User: The target is YigI, a bacterial medium/long-chain acyl-CoA thioesterase. Where does this 64-residue minibinder sit on it?

Target: MDVGIVLKGCGPGWCETTLALQPRHLQQDAVVHAGVLGTMADHTAGGAGMTLMGAQEYVLTVEYKINLLRPATGSALFCRAEVLKPGSAVTVCESMVYAGSDAGGKLVAKATVTLAVMKKTG

Starting binder: SLEEKEALYLERARAAAAKFFARLDEEEREARRQGRELSDEEFDELVDEMQDQMEEIVERIFDQ

This is the structural model for those sequences.
């Protein structure tokens, strides 16, 4: 599924994204599918992790745990991810997903994301 | 082959992450029994354990 997640900004150890909600993201009662929240949290955490990687490194998500805190509704989602603990083999991030265009909205999901640090071969 | 080494590495990384999340759940439950939240230092220690495990895995697979 093309989710439509758009980069809003990033810096050392953080990343922010947005998603304009479309019918394909919604259940019958206009609540956002849990899979969309998970994808947004994971994608944004990968972005945060990448900001701390060297030129010959990249990250792959190994596992994440997500807590679905409130039904997500409205016209947009906003996600901010931060690196909680960088490392040479693993980097752990936290993603916070909000209903709305920024962190002023309701917190709808929170994830802890474990990223494996991979080396580009050469 | 390098492809085989990377596949093995990711398999072991998934196991290490699963252990980390199991330990995190366990420690969070214990903290709640004590009427408190898990501290940043306790969380960092669990991540450090996973990092150490993964560094050993890197050595075993790639630094032979």
């Amino acid at each position: 599924m093309d989710v439509g997640i758009v980069l809003k900004g990033c810096g050392p150890g953080w990343c922010e994204t947005t998603l304009a909600l479309q019918p394909r993201h919604l259940q019958q009662d206009a609540v956002v599918h849990a899979g969309v929240l998970g994808t947004m949290a994971d994608h944004t955490a990968g972005g945060a992790g990448m900001t701390l990687m060297g030129a010959q490194e990249y990250v792959l998500t190994v596992e994440y745990k997500i807590n679905l805190l409130r039904p997500a509704t409205g016209s947009a989602l906003f996600c901010r991810a931060e690196v909680l603990k960088p490392g040479s083999a693993v980097t752990v991030c936290e993603s916070m997903v909000y209903a709305g265009s920024d962190a002023g909205g309701k917190l709808v999901a929170k994830a802890t994301v474990t990223l494996a640090v991979m080396k580009k071969t050469g | 082959s390098l492809e085989e080494k990377e596949a093995l590495y990711l398999e072991r990384a998934r196991a290490a992450a699963a252990k980390f999340f199991a330990r995190l759940d366990e420690e969070e439950r214990e903290a709640r029994r004590q009427g408190r939240e898990l501290s940043d230092e306790e969380f960092d220690e669990l991540v450090d354990e996973m990092q150490d495990q993964m560094e050993e895995i890197v050595e075993r697979i790639f630094d032979q």

Expert: Its two helices lie across the target's strands and neighbouring loops. Helix 1 covers target residues including Leu60, Val62 and Thr114, while helix 2 meets the stretch from Leu84 to Val92. All structures and binding effects here are computed predictions, not experimental findings.

User: Each round swaps binder residues in the parent, the best design so far. What does Leu2→Asn + Gln51→Ile do?

Expert: The pair is predicted to impair binding. Leu2, in helix 1, rests on target Thr121, and Gln51, in helix 2, hydrogen-bonds to target Ser88 and the backbone of Ala89 and Val90. Isoleucine's side chain cannot make those bonds, a plausible cost, though the variant has no reliable pose to inspect.

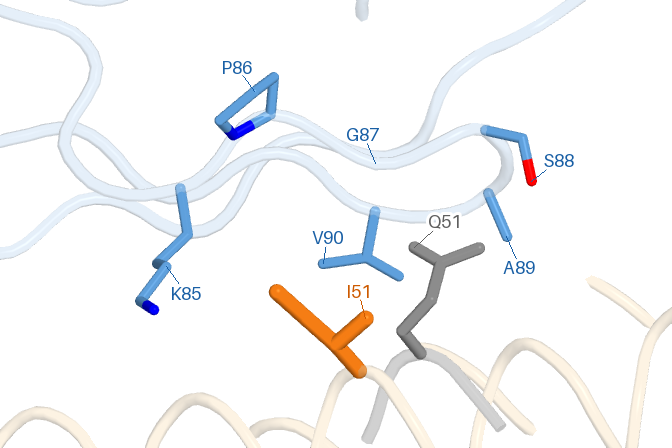
Gln51→Ile by target Ser88, Ala89 and Val90, with the old side chain gray, the new orange and target residues blue. The close-ups each come from a single predicted structure, whose polar contacts are dashed; some don't hold up in repeat predictions, and the text doesn't count them.

User: And Asp25→Glu?

Expert: Predicted binding is essentially unchanged, so the parent stays. Asp25, in helix 1, only grazes target Lys65, and the longer glutamate finds no lasting contact.

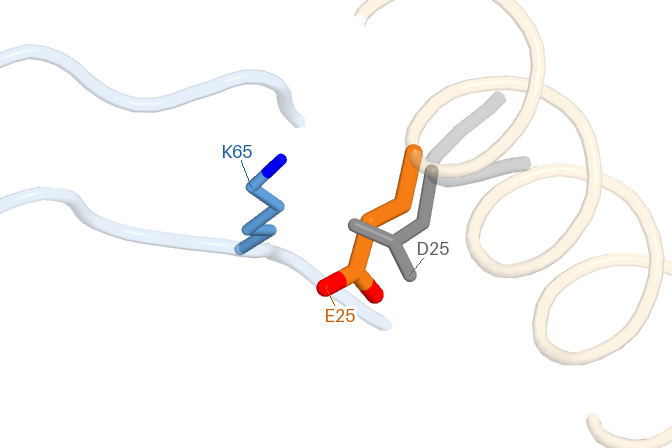
Asp25→Glu near target Lys65.

User: What about Phe21→Ile + Gln51→Thr?

Expert: These swaps are predicted to impair binding. Phe21 spreads from helix 1 over target Glu63, Tyr64, Lys65, Thr112 and Thr114. The variant's placement is uncertain, but isoleucine may cover less of that surface, and threonine may fall short of the loop Gln51 reaches.

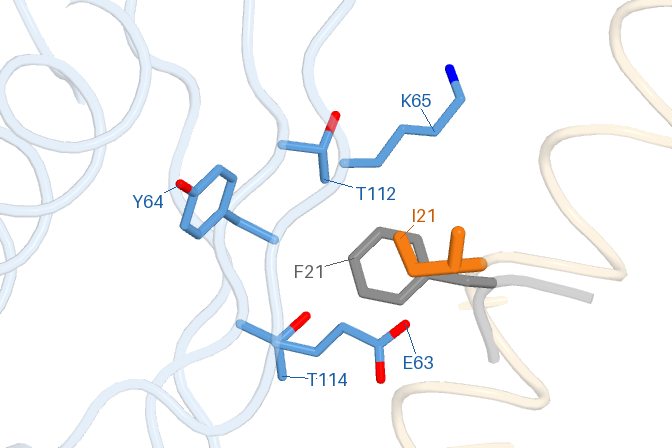
Phe21→Ile beside target Glu63, Lys65 and Thr114.

User: Leu2→Val + Phe20→Ile?

Expert: This round is predicted to impair binding severely. In the parent, Leu2 meets target Thr121 and Phe20 merely brushes target Thr112 and Thr114, contacts too modest to explain the loss. No dependable pose emerges; perhaps two beta-branched side chains unsettle helix 1.

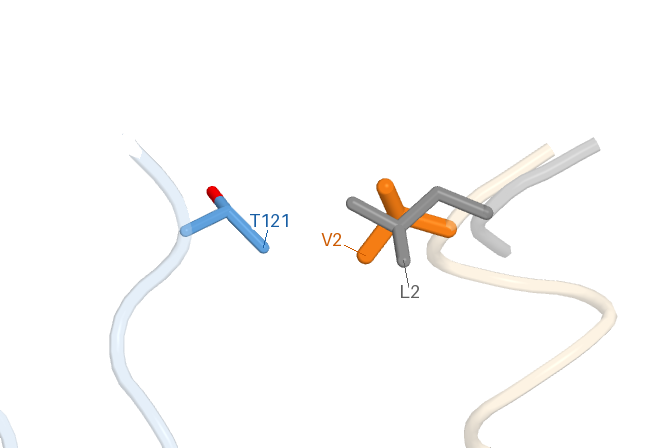
Leu2→Val near target Thr121, with the variant laid onto the parent's pose.

User: How does Gln51→Trp fare?

Expert: It is predicted to impair binding sharply. Glutamine hydrogen-bonds with the target's Ser88 loop, where a bulky indole probably cannot fit or bond in the same way. The new contacts remain unresolved.

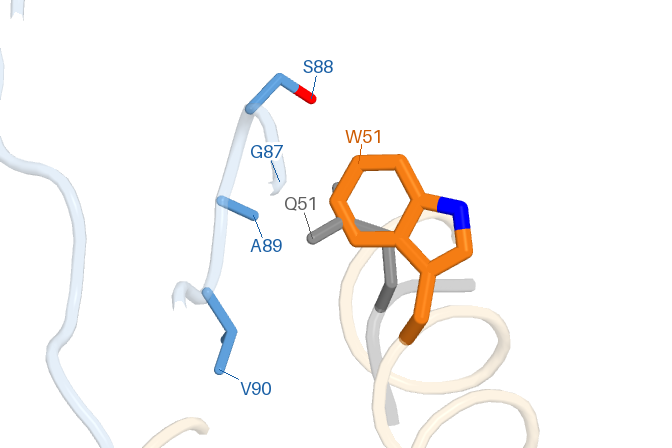
Gln51→Trp by target Gly87 through Val90.

User: And Phe43→Ile?

Expert: That too is predicted to impair binding greatly. Phe43, in helix 2, lies against target Leu84, whereas the variant cannot be placed reliably. Isoleucine is also hydrophobic, so the ring's reach or shape seems to matter.

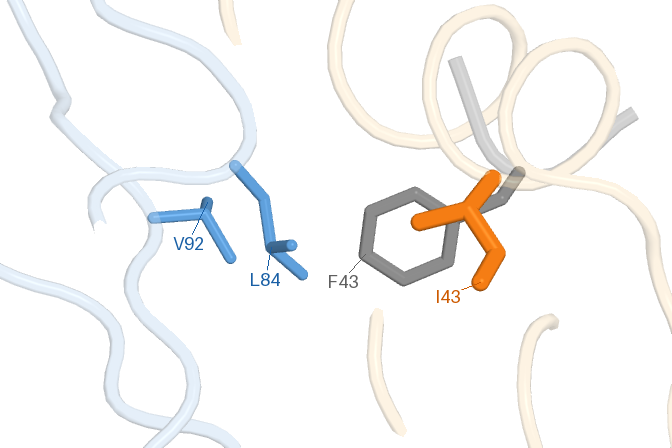
Phe43→Ile beside target Leu84 and Val92.

User: What of Phe43→Tyr + Asp48→His?

Expert: Together they are predicted to impair binding. Tyrosine adds a polar hydroxyl to the ring that meets target Leu84, and histidine removes the helix 2 charge that pairs with target Lys85. Either could hurt, and there is no trustworthy pose to consult.

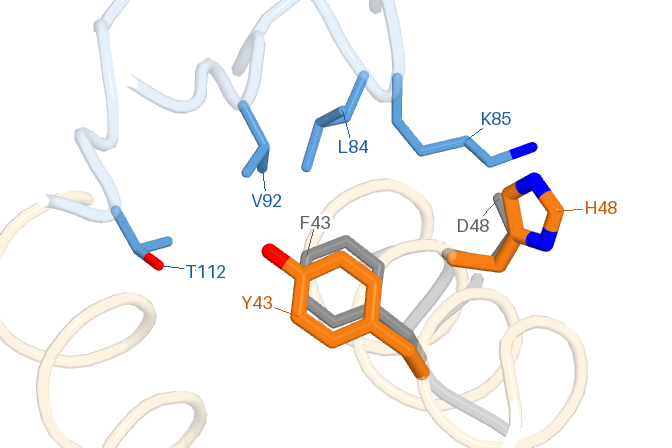
Phe43→Tyr + Asp48→His near target Leu84, Lys85 and Val92.

User: Leu10→Met?

Expert: This swap is predicted to improve binding and enters the parent. Leucine, in helix 1, touches target Leu60 and Met118; methionine keeps both and adds Val62. Its longer, flexible chain apparently suits this hydrophobic patch, even though binder Ala18 loses a backbone hydrogen bond to target Glu63 and binder Met54 leaves target Val90.

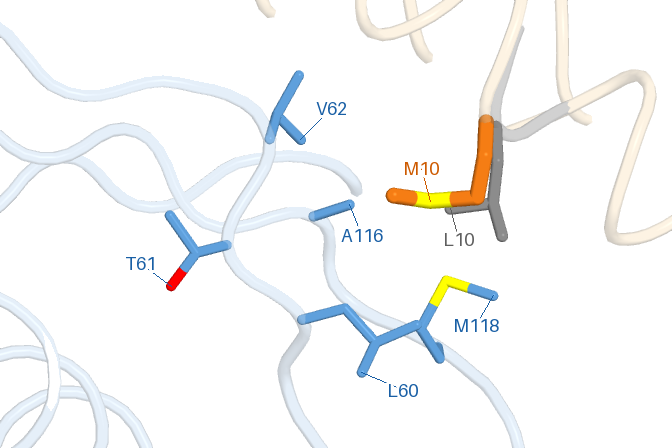
Leu10→Met among target Leu60, Val62 and Met118.

User: What happens with Ala17→Val?

Expert: It is predicted to impair binding. Both side chains, midway along helix 1, touch target Val62 and Thr114, so the contacts do not explain the result.

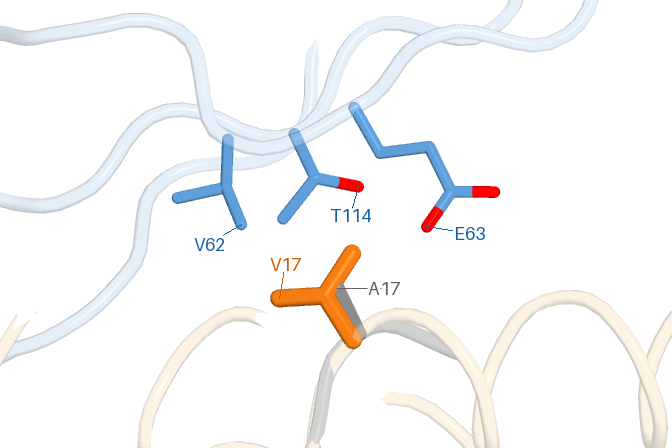
Ala17→Val beside target Val62 and Thr114.

User: And Ala18→Arg + Phe21→His?

Expert: The combination is predicted to improve binding, and both swaps carry forward. Ala18 hardly reaches target Glu63, while arginine forms a salt bridge with it. His21 covers less than phenylalanine but stays against target Glu63 and Thr112, and its polar ring hydrogen-bonds to Thr114. Binder Phe20 and Met54 also settle on target Val92 and Val90, respectively. Better polar pairing may be the reason, though neither swap is isolated.

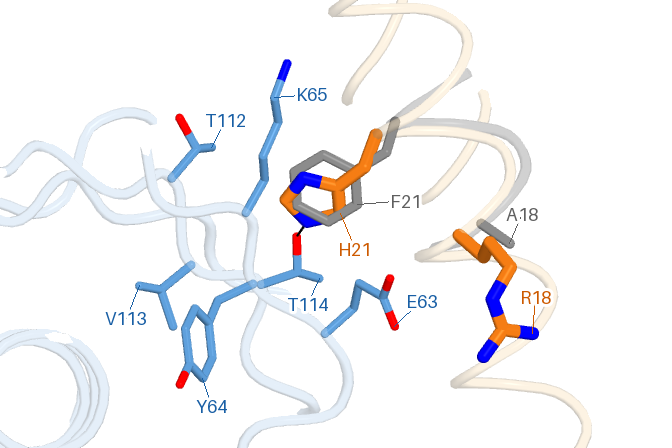
Ala18→Arg + Phe21→His by target Glu63, Thr112 and Thr114.

User: Ala13→Phe + Asp48→Tyr?

Expert: They are predicted to impair binding heavily, leaving no credible pose. Ala13, in helix 1, sits against target Val62, where a ring may lack room, and tyrosine cannot replace Asp48's salt bridge with target Lys85.

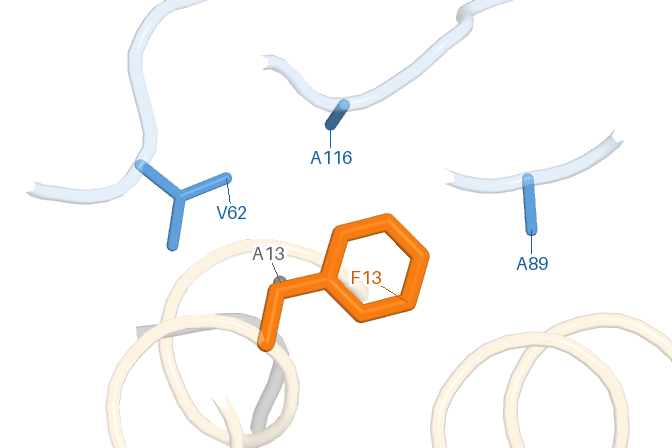
Ala13→Phe near target Val62 and Ala116.

User: How about Met50→Leu + Gln51→Asp?

Expert: This helix 2 pair is predicted to improve binding, giving a new parent. Leu50 keeps target Val90 but gives up Thr114. Asp51 loses glutamine's bond to the target's Ser88 side chain, yet retains hydrogen bonds to the backbone of Ser88, Ala89 and Val90. A carboxylate may suit those backbone NH groups, though the credit cannot be divided.

Elsewhere, binder Met54 moves from target Val90 to Ala116, binder Glu55 leans on target Ser88, and binder Arg18 loses its salt bridge.

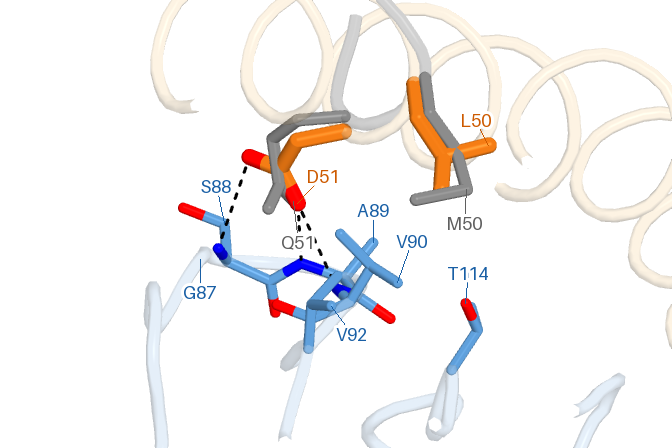
Met50→Leu + Gln51→Asp by target Ser88, Ala89, Val90 and Thr114.

User: What follows from Met10→Leu + Arg14→Val?

Expert: The swaps are predicted to impair binding. Leu10 keeps target Leu60 and adds Met118, and Val14 touches target Val62 as arginine does, but binder Ala13 loses that same residue. Helix 1 may sit less snugly, consistent with the earlier preference for Met10, though valine could contribute.

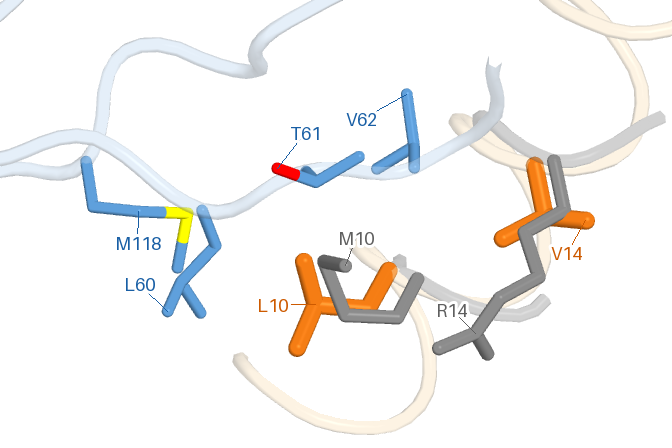
Met10→Leu + Arg14→Val near target Leu60, Val62 and Met118.

User: Ala17→Ile + Phe43→Leu?

Expert: This is predicted to impair binding drastically. Ala17 sits on target Val62 and Thr114, and Phe43 now spans target Leu84 and Val92. Isoleucine might crowd the first spot and leucine underfill the second, but the variant's position is unclear.

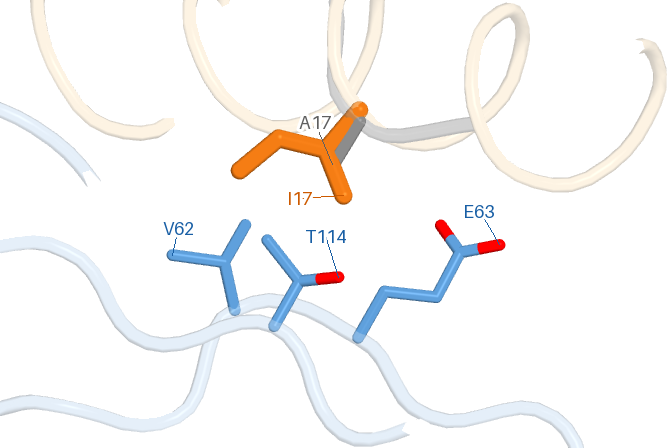
Ala17→Ile beside target Val62 and Thr114.

User: And Arg14→Phe + Asp25→Phe?

Expert: Predicted binding is strongly impaired. In this parent, Arg14 lies along target Val62 and Asp25 forms a salt bridge with target Lys65. Phe14 only skims target Val62 and Glu63, and Phe25 finds no stable partner, so the rings seem to sacrifice useful contacts for little return.

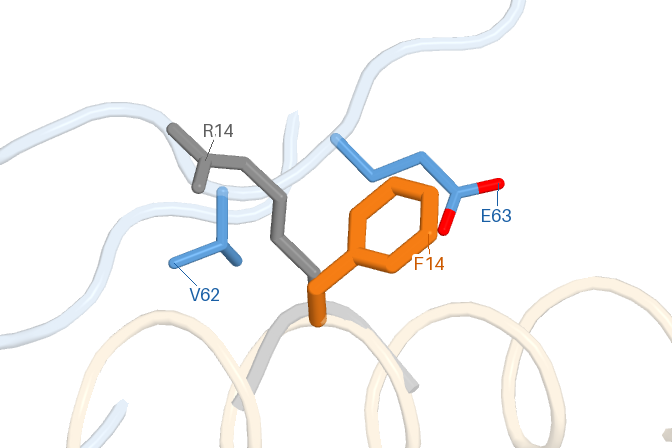
Arg14→Phe near target Val62 and Glu63.

User: What does Glu6→Arg + Ala17→Val do?

Expert: It is predicted to improve binding, and the parent takes both swaps. Glu6, early in helix 1, has no lasting contact, whereas arginine hydrogen-bonds to the backbone of target Lys119. Val17 keeps alanine's partners, target Val62 and Thr114, while binder His21 loses target Tyr64. Since valine alone is unfavorable in an earlier parent, Arg6 is the likelier contributor, but it is never tried separately.

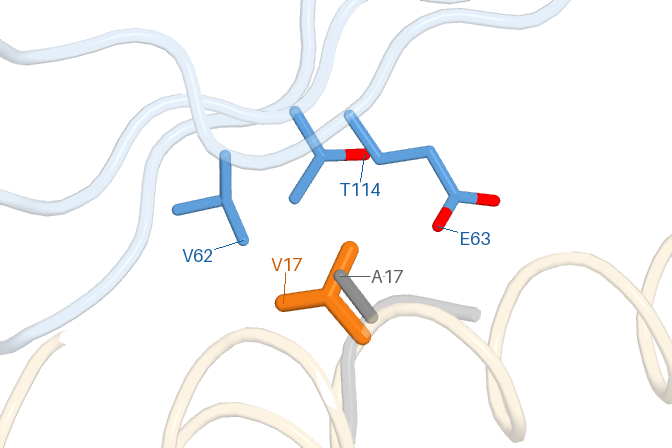
Ala17→Val by target Val62, Glu63 and Thr114.

User: Leu2→Phe + Val47→Ser?

Expert: These are predicted to impair binding. Phe2 meets target Thr121 more fully than leucine, but binder Arg6 loses its hydrogen bond. In helix 2, Val47 touches target Lys85 and Val92, while small, polar serine keeps only Lys85, probably leaving hydrophobic surface less covered.

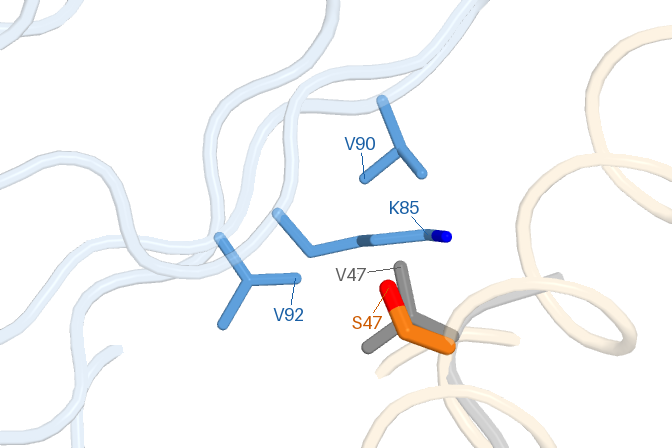
Val47→Ser near target Lys85 and Val92.

User: And Asp25→Glu + Asp40→Arg?

Expert: Binding is predicted to stay about level, so neither is kept. Glu25 preserves aspartate's salt bridge with target Lys65. Arg40, in helix 2, hydrogen-bonds to the backbone of target Leu84 where aspartate has no regular partner, but the extra bond brings no evident benefit.

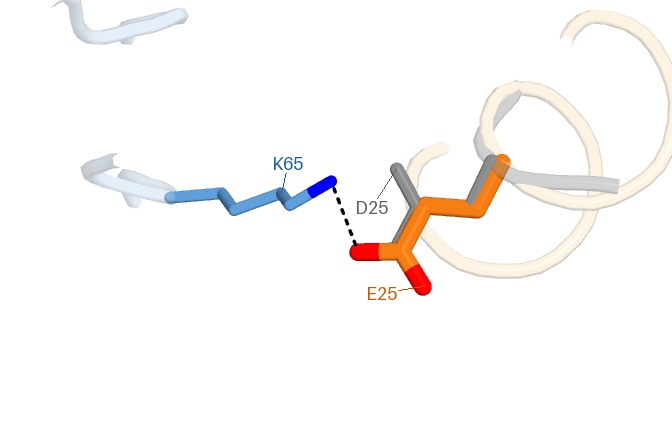
Asp25→Glu beside target Lys65.

User: Which design comes out best?

Expert: The one carrying Glu6→Arg + Leu10→Met + Ala17→Val + Ala18→Arg + Phe21→His + Met50→Leu + Gln51→Asp. It has a confidently modelled interface and is predicted to bind far better than the start.

Final binder: SLEEKRALYMERARAAVRKFHARLDEEEREARRQGRELSDEEFDELVDELDDQMEEIVERIFDQ

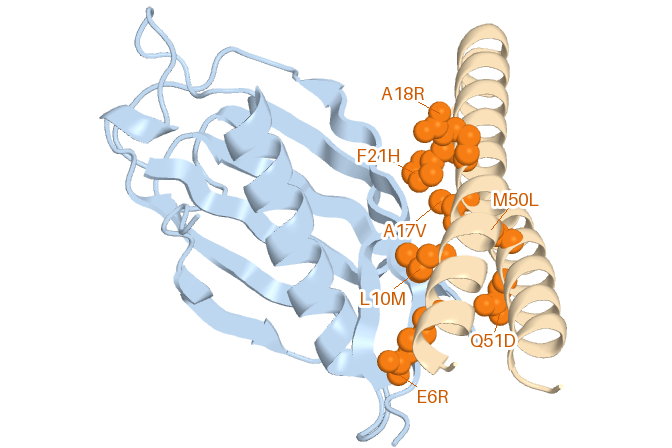
The final complex, with the target pale blue, the binder pale orange and side chains changed from the start as orange spheres.

User: So what does this target want from a binder?

Expert: On helix 1, the predictions favor flexible, hydrophobic Met10 over target Leu60 and Val62, with compact residues at binder positions 13 and 17 and Arg14 alongside. Polar partners flank that patch: Arg6 for the target's Lys119 backbone, His21 for its Thr114, and an acid at position 25 for its Lys65.

On helix 2, they favor Phe43, Val47 and Leu50 covering the target's hydrophobic Leu84, Val92 and Val90, Asp48 opposite its Lys85, and a hydrogen-bond acceptor such as Asp51 at its Ser88 loop.

They argue most directly against tryptophan at binder position 51 and isoleucine at 43. Paired swaps also suggest avoiding aromatic rings at 13, 14 and 25, serine at 47, and loss of the acid at 48.